Student: A methionine at the end of a strand marks this site on the target, a BppU N-terminal domain-containing protein from Caudoviricetes.

The target sequence is: MMRKNFEIIKGDTLAFAVEIGFDDNPTDLEEASFTVKRNADGENLFQKRLNHGITKVASMGNKLYYRIRVSPWDTKQLEGGFYYYDLEIRINGDVFTILNGLFIIENDITEY

The starting nanobody is: EVQLVESGGGLVKPGGSLRLSCAASGFTLSSYVMFWFRQAPGKEREFVSAINRDGELSYADSVKGRFTISRDNAKNSLYLQMNSLRAEDTAVYYCVTLQREGATFIEYWGQGTLVTVSS

The two are predicted to dock like this:
């Protein structure tokens, strides 16, 4: 499990990829979710899922590459502030959290 | 500054061949995974081929046996040799790399080069 914080201006697109390594040649992911919450145990504010903001880039050897895209409308109506996120996958029936951290939303510069 | 510049696209008849090139600058191409993607009109971008740091190759099923990915480390360039072209290969072809940023990767895409396969 890796920790990374994101910092974006509300309404901007955020896109990134992850590399997921395995001991042997893996199957494709069964599920994936990128979930943002106001509090670590609070309600989901928005979620990206496999084929809904999370898409396969490629597989090479024992590695899978997936893209996560957070769209402008996911964050456009959110208040600026600190939020929490994780990226969770399911493969071969097993569930892993592979990335988590803070999701920091900033207002546009001209608001102040 | 990472830059990827594709070239070699054009109009070709079915059964023909083209060789695409991708010149990389701002990084050492052989140290990163490199991809070819394509986007046909009205369709989403789709994986075509990849080569990783270790020289392992990957191809989409639709292009296996017809396309060959390669690189020239001295020229810092990536290539796609496309043979036995078909109408369904018509697309804008993109050169892509993933650059590690901590626990995640940033995608860098070239501008694309158009391949049109038409009788």
């Amino acid at each position: 499990m890796m920790r990374k914080n994101f910092e974006i201006i509300k309404g901007d697109t955020l896109a990134f990829a992850v590399e997921i390594g395995f001991d042997d040649n893996p199957t494709d992911l069964e599920e994936a979710s990128f979930t943002v919450k106001r509090n670590a145990d609070g309600e989901n504010l928005f979620q990206k899922r496999l084929n809904h903001g999370i898409t396969k880039v490629a597989s090479m050897g024992n590695k899978l590459y997936y893209r996560i895209r957070v769209s402008p409308w996911d964050t456009k109506q959110l208040e600026g502030g600190f939020y929490y996120y994780d990226l969770e996958i399911r493969i071969n029936g097993d569930v892993f959290t592979i990335l988590n951290g803070l999701f920091i939303i900033e207002n546009d510069i001209t608001e102040y | 500054e990472v830059q990827l510049v594709e070239s070699g696209g054009g109009l070709v008849k079915p059964g023909g061949s083209l060789r695409l090139s991708c010149a990389a600058s701002g990084f050492t191409l052989s140290s990163y995974v490199m991809f070819w993607f394509r986007q046909a009109p009205g369709k989403e971008r789709e994986f075509v081929s990849a080569i990783n740091r270790d020289g392992e190759l990957s191809y989409a099923d639709s292009v296996k046996g017809r396309f060959t990915i390669s690189r020239d480390n001295a020229k810092n360039s990536l290539y796609l040799q496309m043979n036995s072209l078909r109408a369904e290969d018509t697309a804008v072809y993109y050169c892509v790399t993933l650059q590690r940023e901590g626990a995640t990767f940033i995608e860098y895409w070239g501008q694309g080069t158009l391949v049109t396969v038409s009788s």

How do they meet?

Tutor: That methionine is Met60, and the binder's CDR2 loop gathers around it. CDR1 and framework phenylalanines cover the target's Val57 and Ala58, while CDR3 lies along the target strand from Phe16 to Glu19. Numbering runs sequentially along each chain, without an antibody scheme. All structures and outcomes here are computed predictions, and real binding may differ.

Student: What does Ile51Phe/Asn52Leu do in the binder's CDR2?

Tutor: It is strongly disfavored by the calculation. Originally Asn52 rests against the target's Met60 and Ile51 only grazes it. The variant has no reliable placement on the target, so neither substitution can be singled out. The starting sequence remains the working design, on which new variants are built.

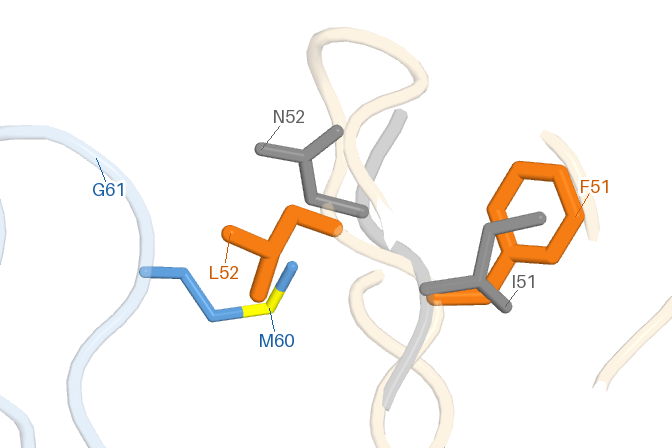
Ile51Phe/Asn52Leu laid onto the earlier pose near target Met60 and Gly61, with old side chains gray, new ones orange and target residues blue. Each close-up shows one of several predicted models, with close polar atoms joined by dashes; the text follows the consensus of the predictions, so the two can differ.

Student: And Thr104Met, in CDR3?

Tutor: Predicted binding is reduced. Thr104 sits against the target's Lys4, Phe16 and Leu99, whereas with methionine the binding arrangement becomes uncertain. A long, flexible side chain may fit there less well than a compact, branched one. Threonine stays.

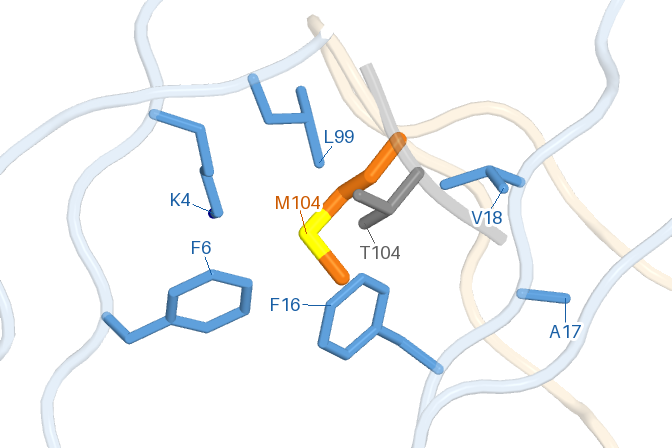
Thr104Met among target Lys4, Phe6, Phe16 and Leu99.

Student: How does Ala50Trp/Glu56Phe fare in CDR2?

Tutor: It comes out far behind in the prediction and is dropped. Ala50 lies against the target's Met60, and Glu56 skims Met60 and Gly61. No dependable complex emerges with the aromatic rings, which may crowd this end of the strand, though their separate effects are unknown.

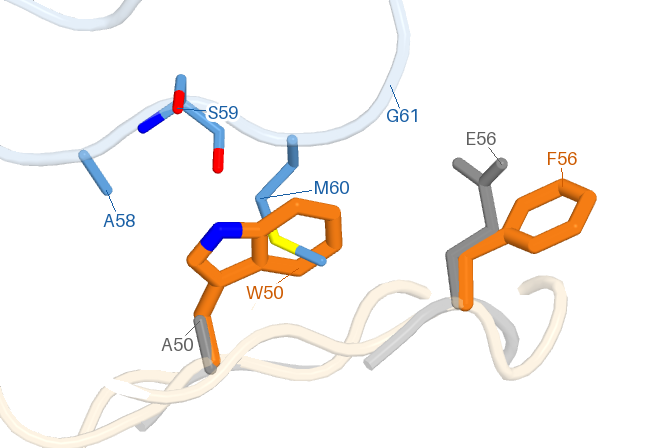
Ala50Trp/Glu56Phe laid onto the earlier pose beside target Ala58, Ser59, Met60 and Gly61.

Student: What about Val33Ile/Phe35Gln in CDR1?

Tutor: Predicted binding is greatly reduced, so neither is kept. Val33 only brushes the target's Met60 and Tyr65, but Phe35 covers its Val57 and Ala58. The variant cannot be placed with confidence. Trading a ring for a polar amide plausibly spoils that nonpolar contact, although isoleucine could contribute too.

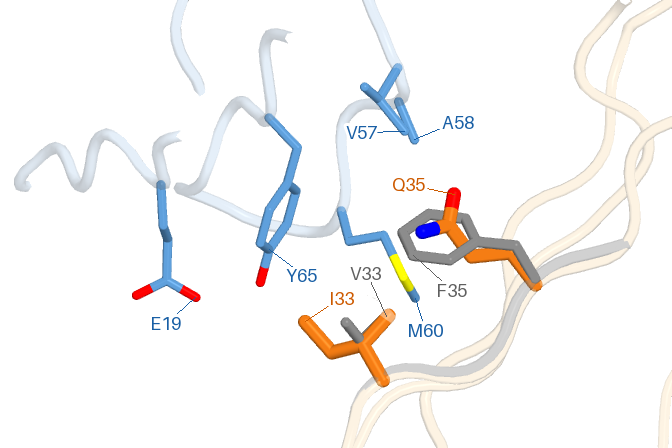
Val33Ile/Phe35Gln laid onto the earlier pose near target Val57, Ala58, Met60 and Tyr65.

Student: What happens with Glu107Trp in CDR3?

Tutor: This variant is expected to be a weaker binder. Glu107 lies against the target's Arg67 and forms a salt bridge, an attraction between opposite charges. Tryptophan cannot supply that charge, which may be why no clear binding mode appears. Glutamate is retained.

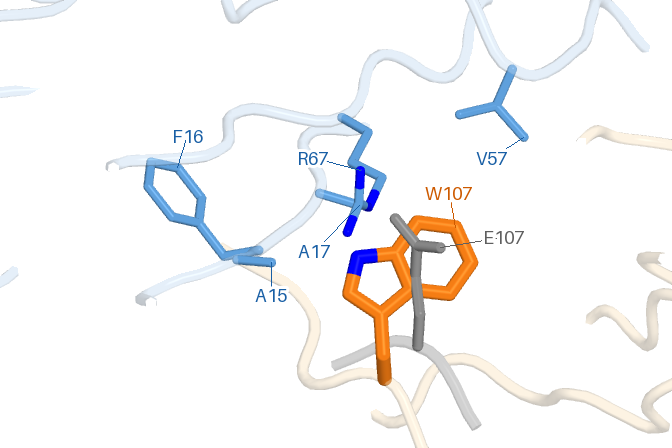
Glu107Trp near target Ala17, Val57 and Arg67.

Student: And Arg100Thr/Phe105Ile, in the same loop?

Tutor: Predicted binding is essentially unchanged. Arg100's salt bridge to the target's Glu19 disappears, and threonine finds no lasting partner. Phe105 lies across target residues Ala17 to Glu19, with a backbone hydrogen bond to Ala17; isoleucine meets the target's Lys4 instead. Packing shifts elsewhere too, and the binder's Arg53 now pairs with Glu19, perhaps offsetting the losses. The working design stays as it is.

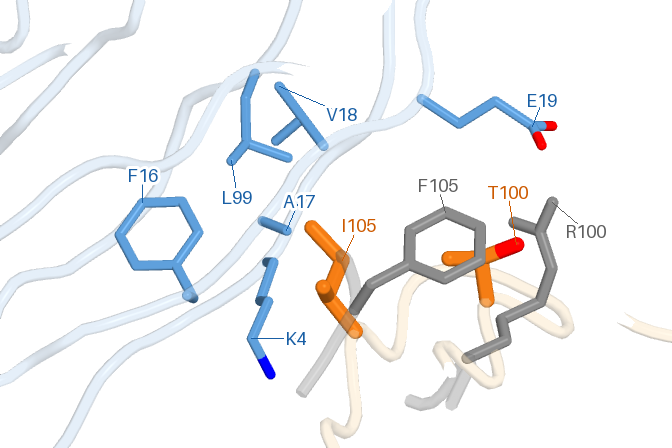
Arg100Thr/Phe105Ile with target Lys4, Ala17, Val18 and Glu19.

Student: What does Asn52Asp do in CDR2?

Tutor: It is favored by the calculation and enters the working design. Aspartate has nearly the shape of asparagine and still touches the target's Met60. The binder's Ser58 gains a hydrogen bond to the backbone of target Ser59, while its Thr104 loses touch with target Leu99. The loop may be seated better, though the new charge has no evident partner.

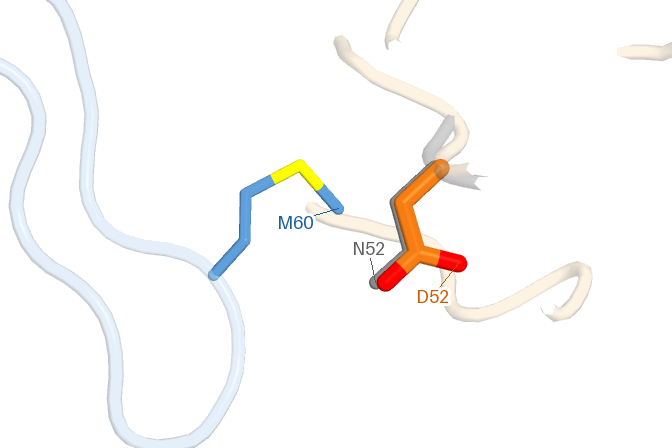
Asn52Asp beside target Met60.

Student: With Asp52 in place, what about Phe35Tyr/Glu107Trp?

Tutor: The pair falls far behind in the prediction and is set aside. Phe35's contact with the target's Val57 and Ala58, and Glu107's bridge to its Arg67, give way to an uncertain arrangement. Glu107Trp is already disfavored alone, but this pair does not isolate the tyrosine's effect.

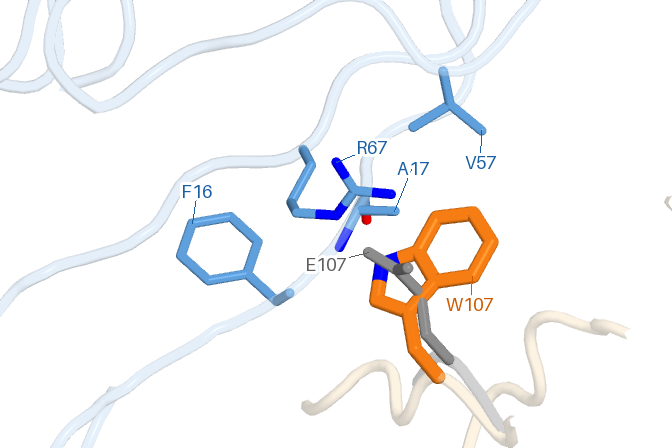
Glu107Trp, with the variant laid onto the earlier pose, near target Val57 and Arg67.

Student: Then what does Phe35Tyr do alone?

Tutor: It is expected to be a much weaker binder, again without a trustworthy placement. Tyrosine adds only a hydroxyl to the ring facing the target's Val57 and Ala58. That group probably lacks either room or a hydrogen-bond partner among those nonpolar side chains. Phe35 stays.

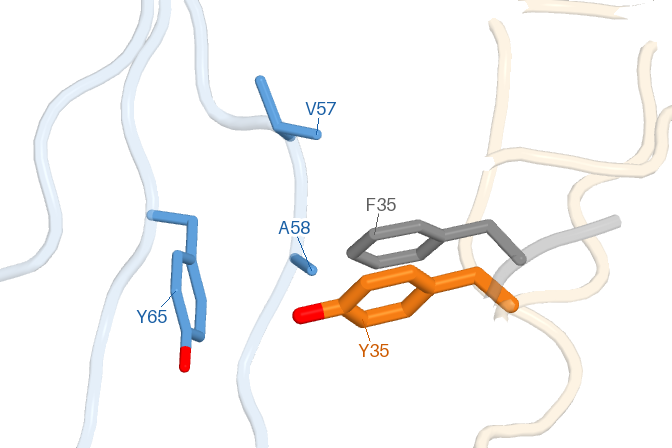
Phe35Tyr beside target Val57, Ala58 and Tyr65.

Student: How about Val33Pro/Thr104Ile, spanning CDR1 and CDR3?

Tutor: Predicted binding is improved, and both join Asp52 in the working design. Where Val33 hardly reaches the target's Met60, proline rests on its Tyr65. Ile104 keeps the contacts with target Lys4 and Phe16 and adds Phe6. It branches near the backbone like threonine but has no hydroxyl, which may suit these aromatic neighbors. Met60 also gains the binder's Phe35 as a packing partner and loses its Ser58. Either substitution could account for the gain.

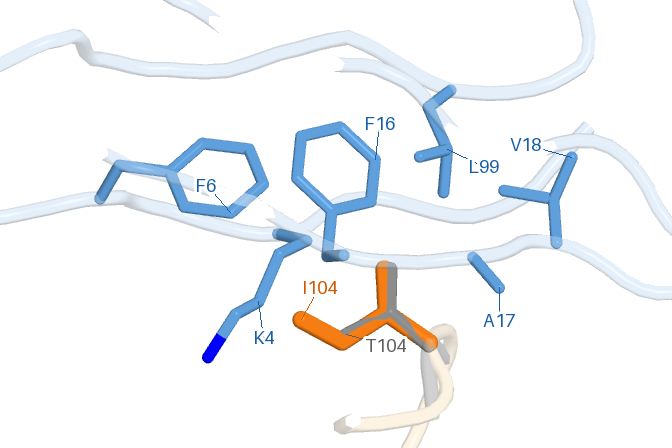
Thr104Ile among target Lys4, Phe6, Phe16 and Leu99.

Student: What if that position then changes by Ile104Leu?

Tutor: The variant comes out behind in the prediction. Leucine meets the same target residues, Lys4, Phe6 and Phe16, so the contacts do not explain the difference. Isoleucine's branching may simply fit better, and it remains.

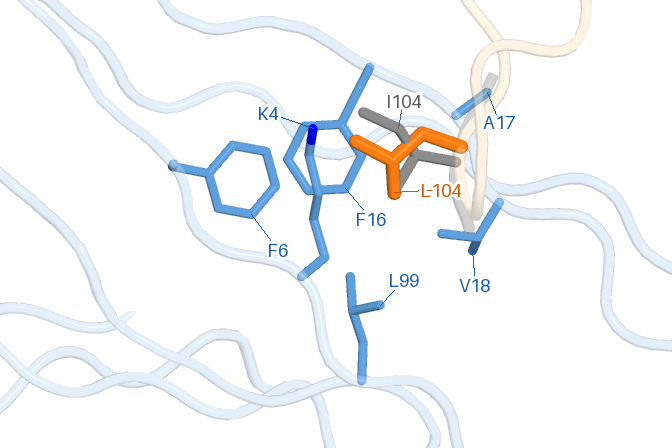
Ile104Leu against target Lys4, Phe6 and Phe16.

Student: And Arg53Tyr/Ile104Leu?

Tutor: It is disfavored by the calculation and is not adopted. In CDR2, Arg53 only just reaches the target's Glu19, whereas tyrosine hydrogen-bonds to it and leans on target Lys63, which also pairs with the binder's Asp52. Leu104 adds target Leu99 to isoleucine's partners. Extra contacts thus need not improve a prediction, particularly alongside a substitution that is disfavored alone.

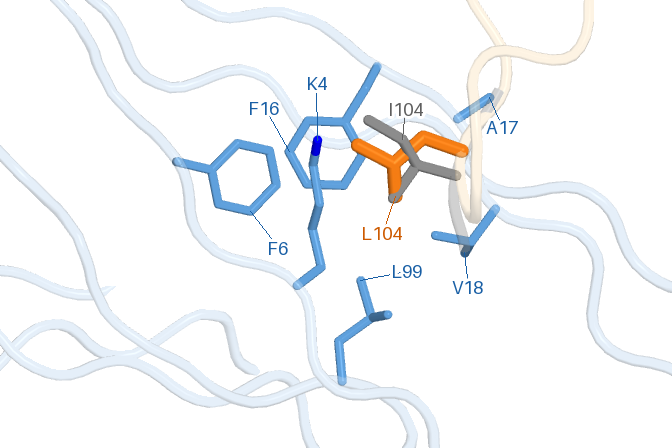
Ile104Leu surrounded by target Lys4, Phe6, Phe16 and Leu99.

Student: What does Glu107Gln do?

Tutor: Predicted binding is reduced. Glutamine still lies against the target's Arg67, but a hydrogen bond replaces the salt bridge. Since both this similarly sized amide and the bulky tryptophan are disfavored, the negative charge seems to be what matters. Glu107 stays.

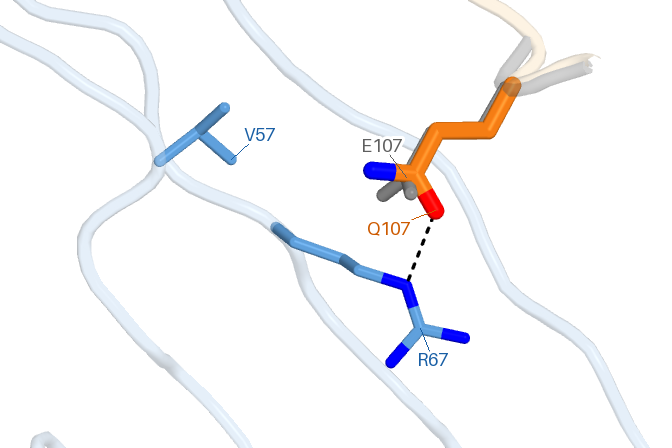
Glu107Gln beside target Val57 and Arg67.

Student: How does Ile51Phe/Phe105Arg fare?

Tutor: The calculation strongly disfavors it, and neither is carried forward. Position 51 grazes the target's Met60 either way. Arg105 keeps the backbone bond to target Ala17 and the packing against Ala17 and Glu19, even adding a salt bridge to the latter. These contacts do not explain the result. Both variants containing Ile51Phe fall far behind, which makes it suspect, but it never appears alone.

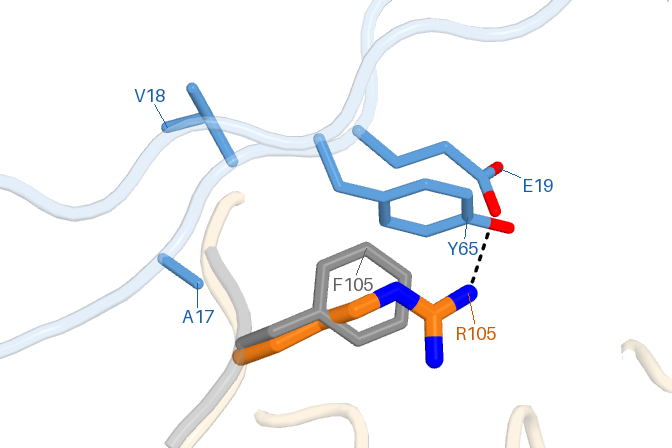
Phe105Arg near target Ala17, Val18, Glu19 and Tyr65.

Student: What about Glu56Asn/Phe105Leu?

Tutor: This variant is expected to be a stronger binder and becomes the working design. Glu56 touches the target's Gly61, while asparagine reaches Met60 as well. Leu105 preserves phenylalanine's backbone bond to target Ala17 and its contact with Ala17 and Glu19, and adds target Tyr65. A shorter neutral residue and a branched nonpolar one may each settle more closely, but their contributions cannot be separated.

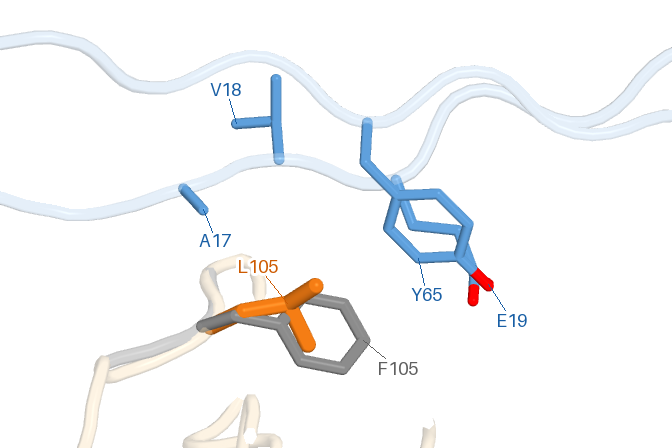
Phe105Leu beside target Ala17, Val18, Glu19 and Tyr65.

Student: And Asp52Glu?

Tutor: It comes out behind in the prediction, so aspartate stays. The longer glutamate still touches the target's Met60 and gains a salt bridge to its Lys63 and a hydrogen bond to its Tyr65. However, it also approaches the negatively charged target Glu19, and the binder's Asn56 loses contact with target Gly61. Repulsion and a disturbed loop may outweigh the new bonds.

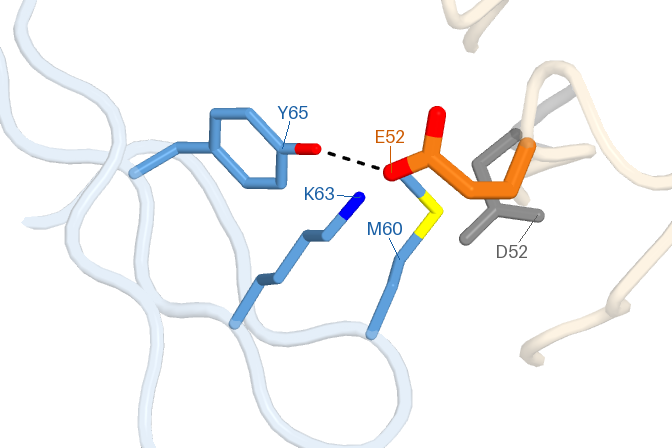
Asp52Glu near target Met60, Lys63 and Tyr65.

Student: Which design is best overall?

Tutor: The one carrying Val33Pro/Asn52Asp/Glu56Asn/Thr104Ile/Phe105Leu. It comes out far ahead of the start in the prediction, with a confidently modelled interface.

Its sequence is: EVQLVESGGGLVKPGGSLRLSCAASGFTLSSYPMFWFRQAPGKEREFVSAIDRDGNLSYADSVKGRFTISRDNAKNSLYLQMNSLRAEDTAVYYCVTLQREGAILIEYWGQGTLVTVSS

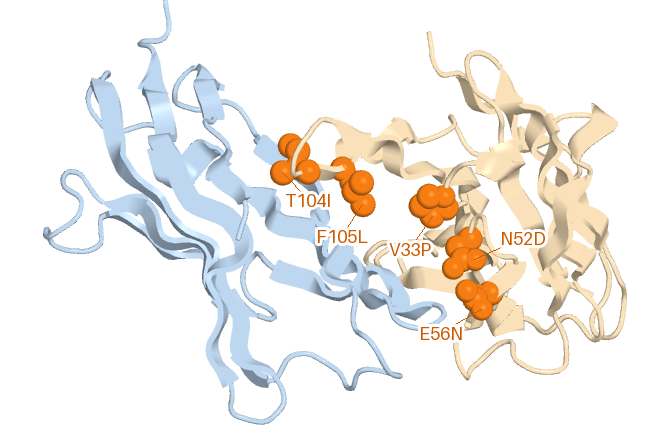
The final complex, with the target pale blue, the binder pale orange and side chains that differ from the start as orange spheres.

Student: So what does this target want from a binder?

Tutor: The predictions favor nonpolar cover for the target's Val57 and Ala58, supplied by the binder's Phe35 together with framework Phe37 and Phe47. Around target Met60, they favor compact binder residues: Ala50, Asp52 and Asn56. In CDR3, they favor Ile104 against the target's Phe6 and Phe16, Leu105 with its backbone bonded to target Ala17, and a negative charge at 107 facing target Arg67. The binder's Pro33 and Leu98 meet target Tyr65, and its Arg100 pairs with target Glu19. Support for Pro33, Asn56 and Leu105 comes only from paired substitutions.

On the binder, the predictions argue against polar groups at 35, neutral replacements at 107, methionine or leucine at 104, and a longer acid at 52. Added aromatic bulk in CDR2 also looks risky, although it appears only alongside other substitutions. Overall, they appear to favor close fit and well-placed charge over simply adding contacts.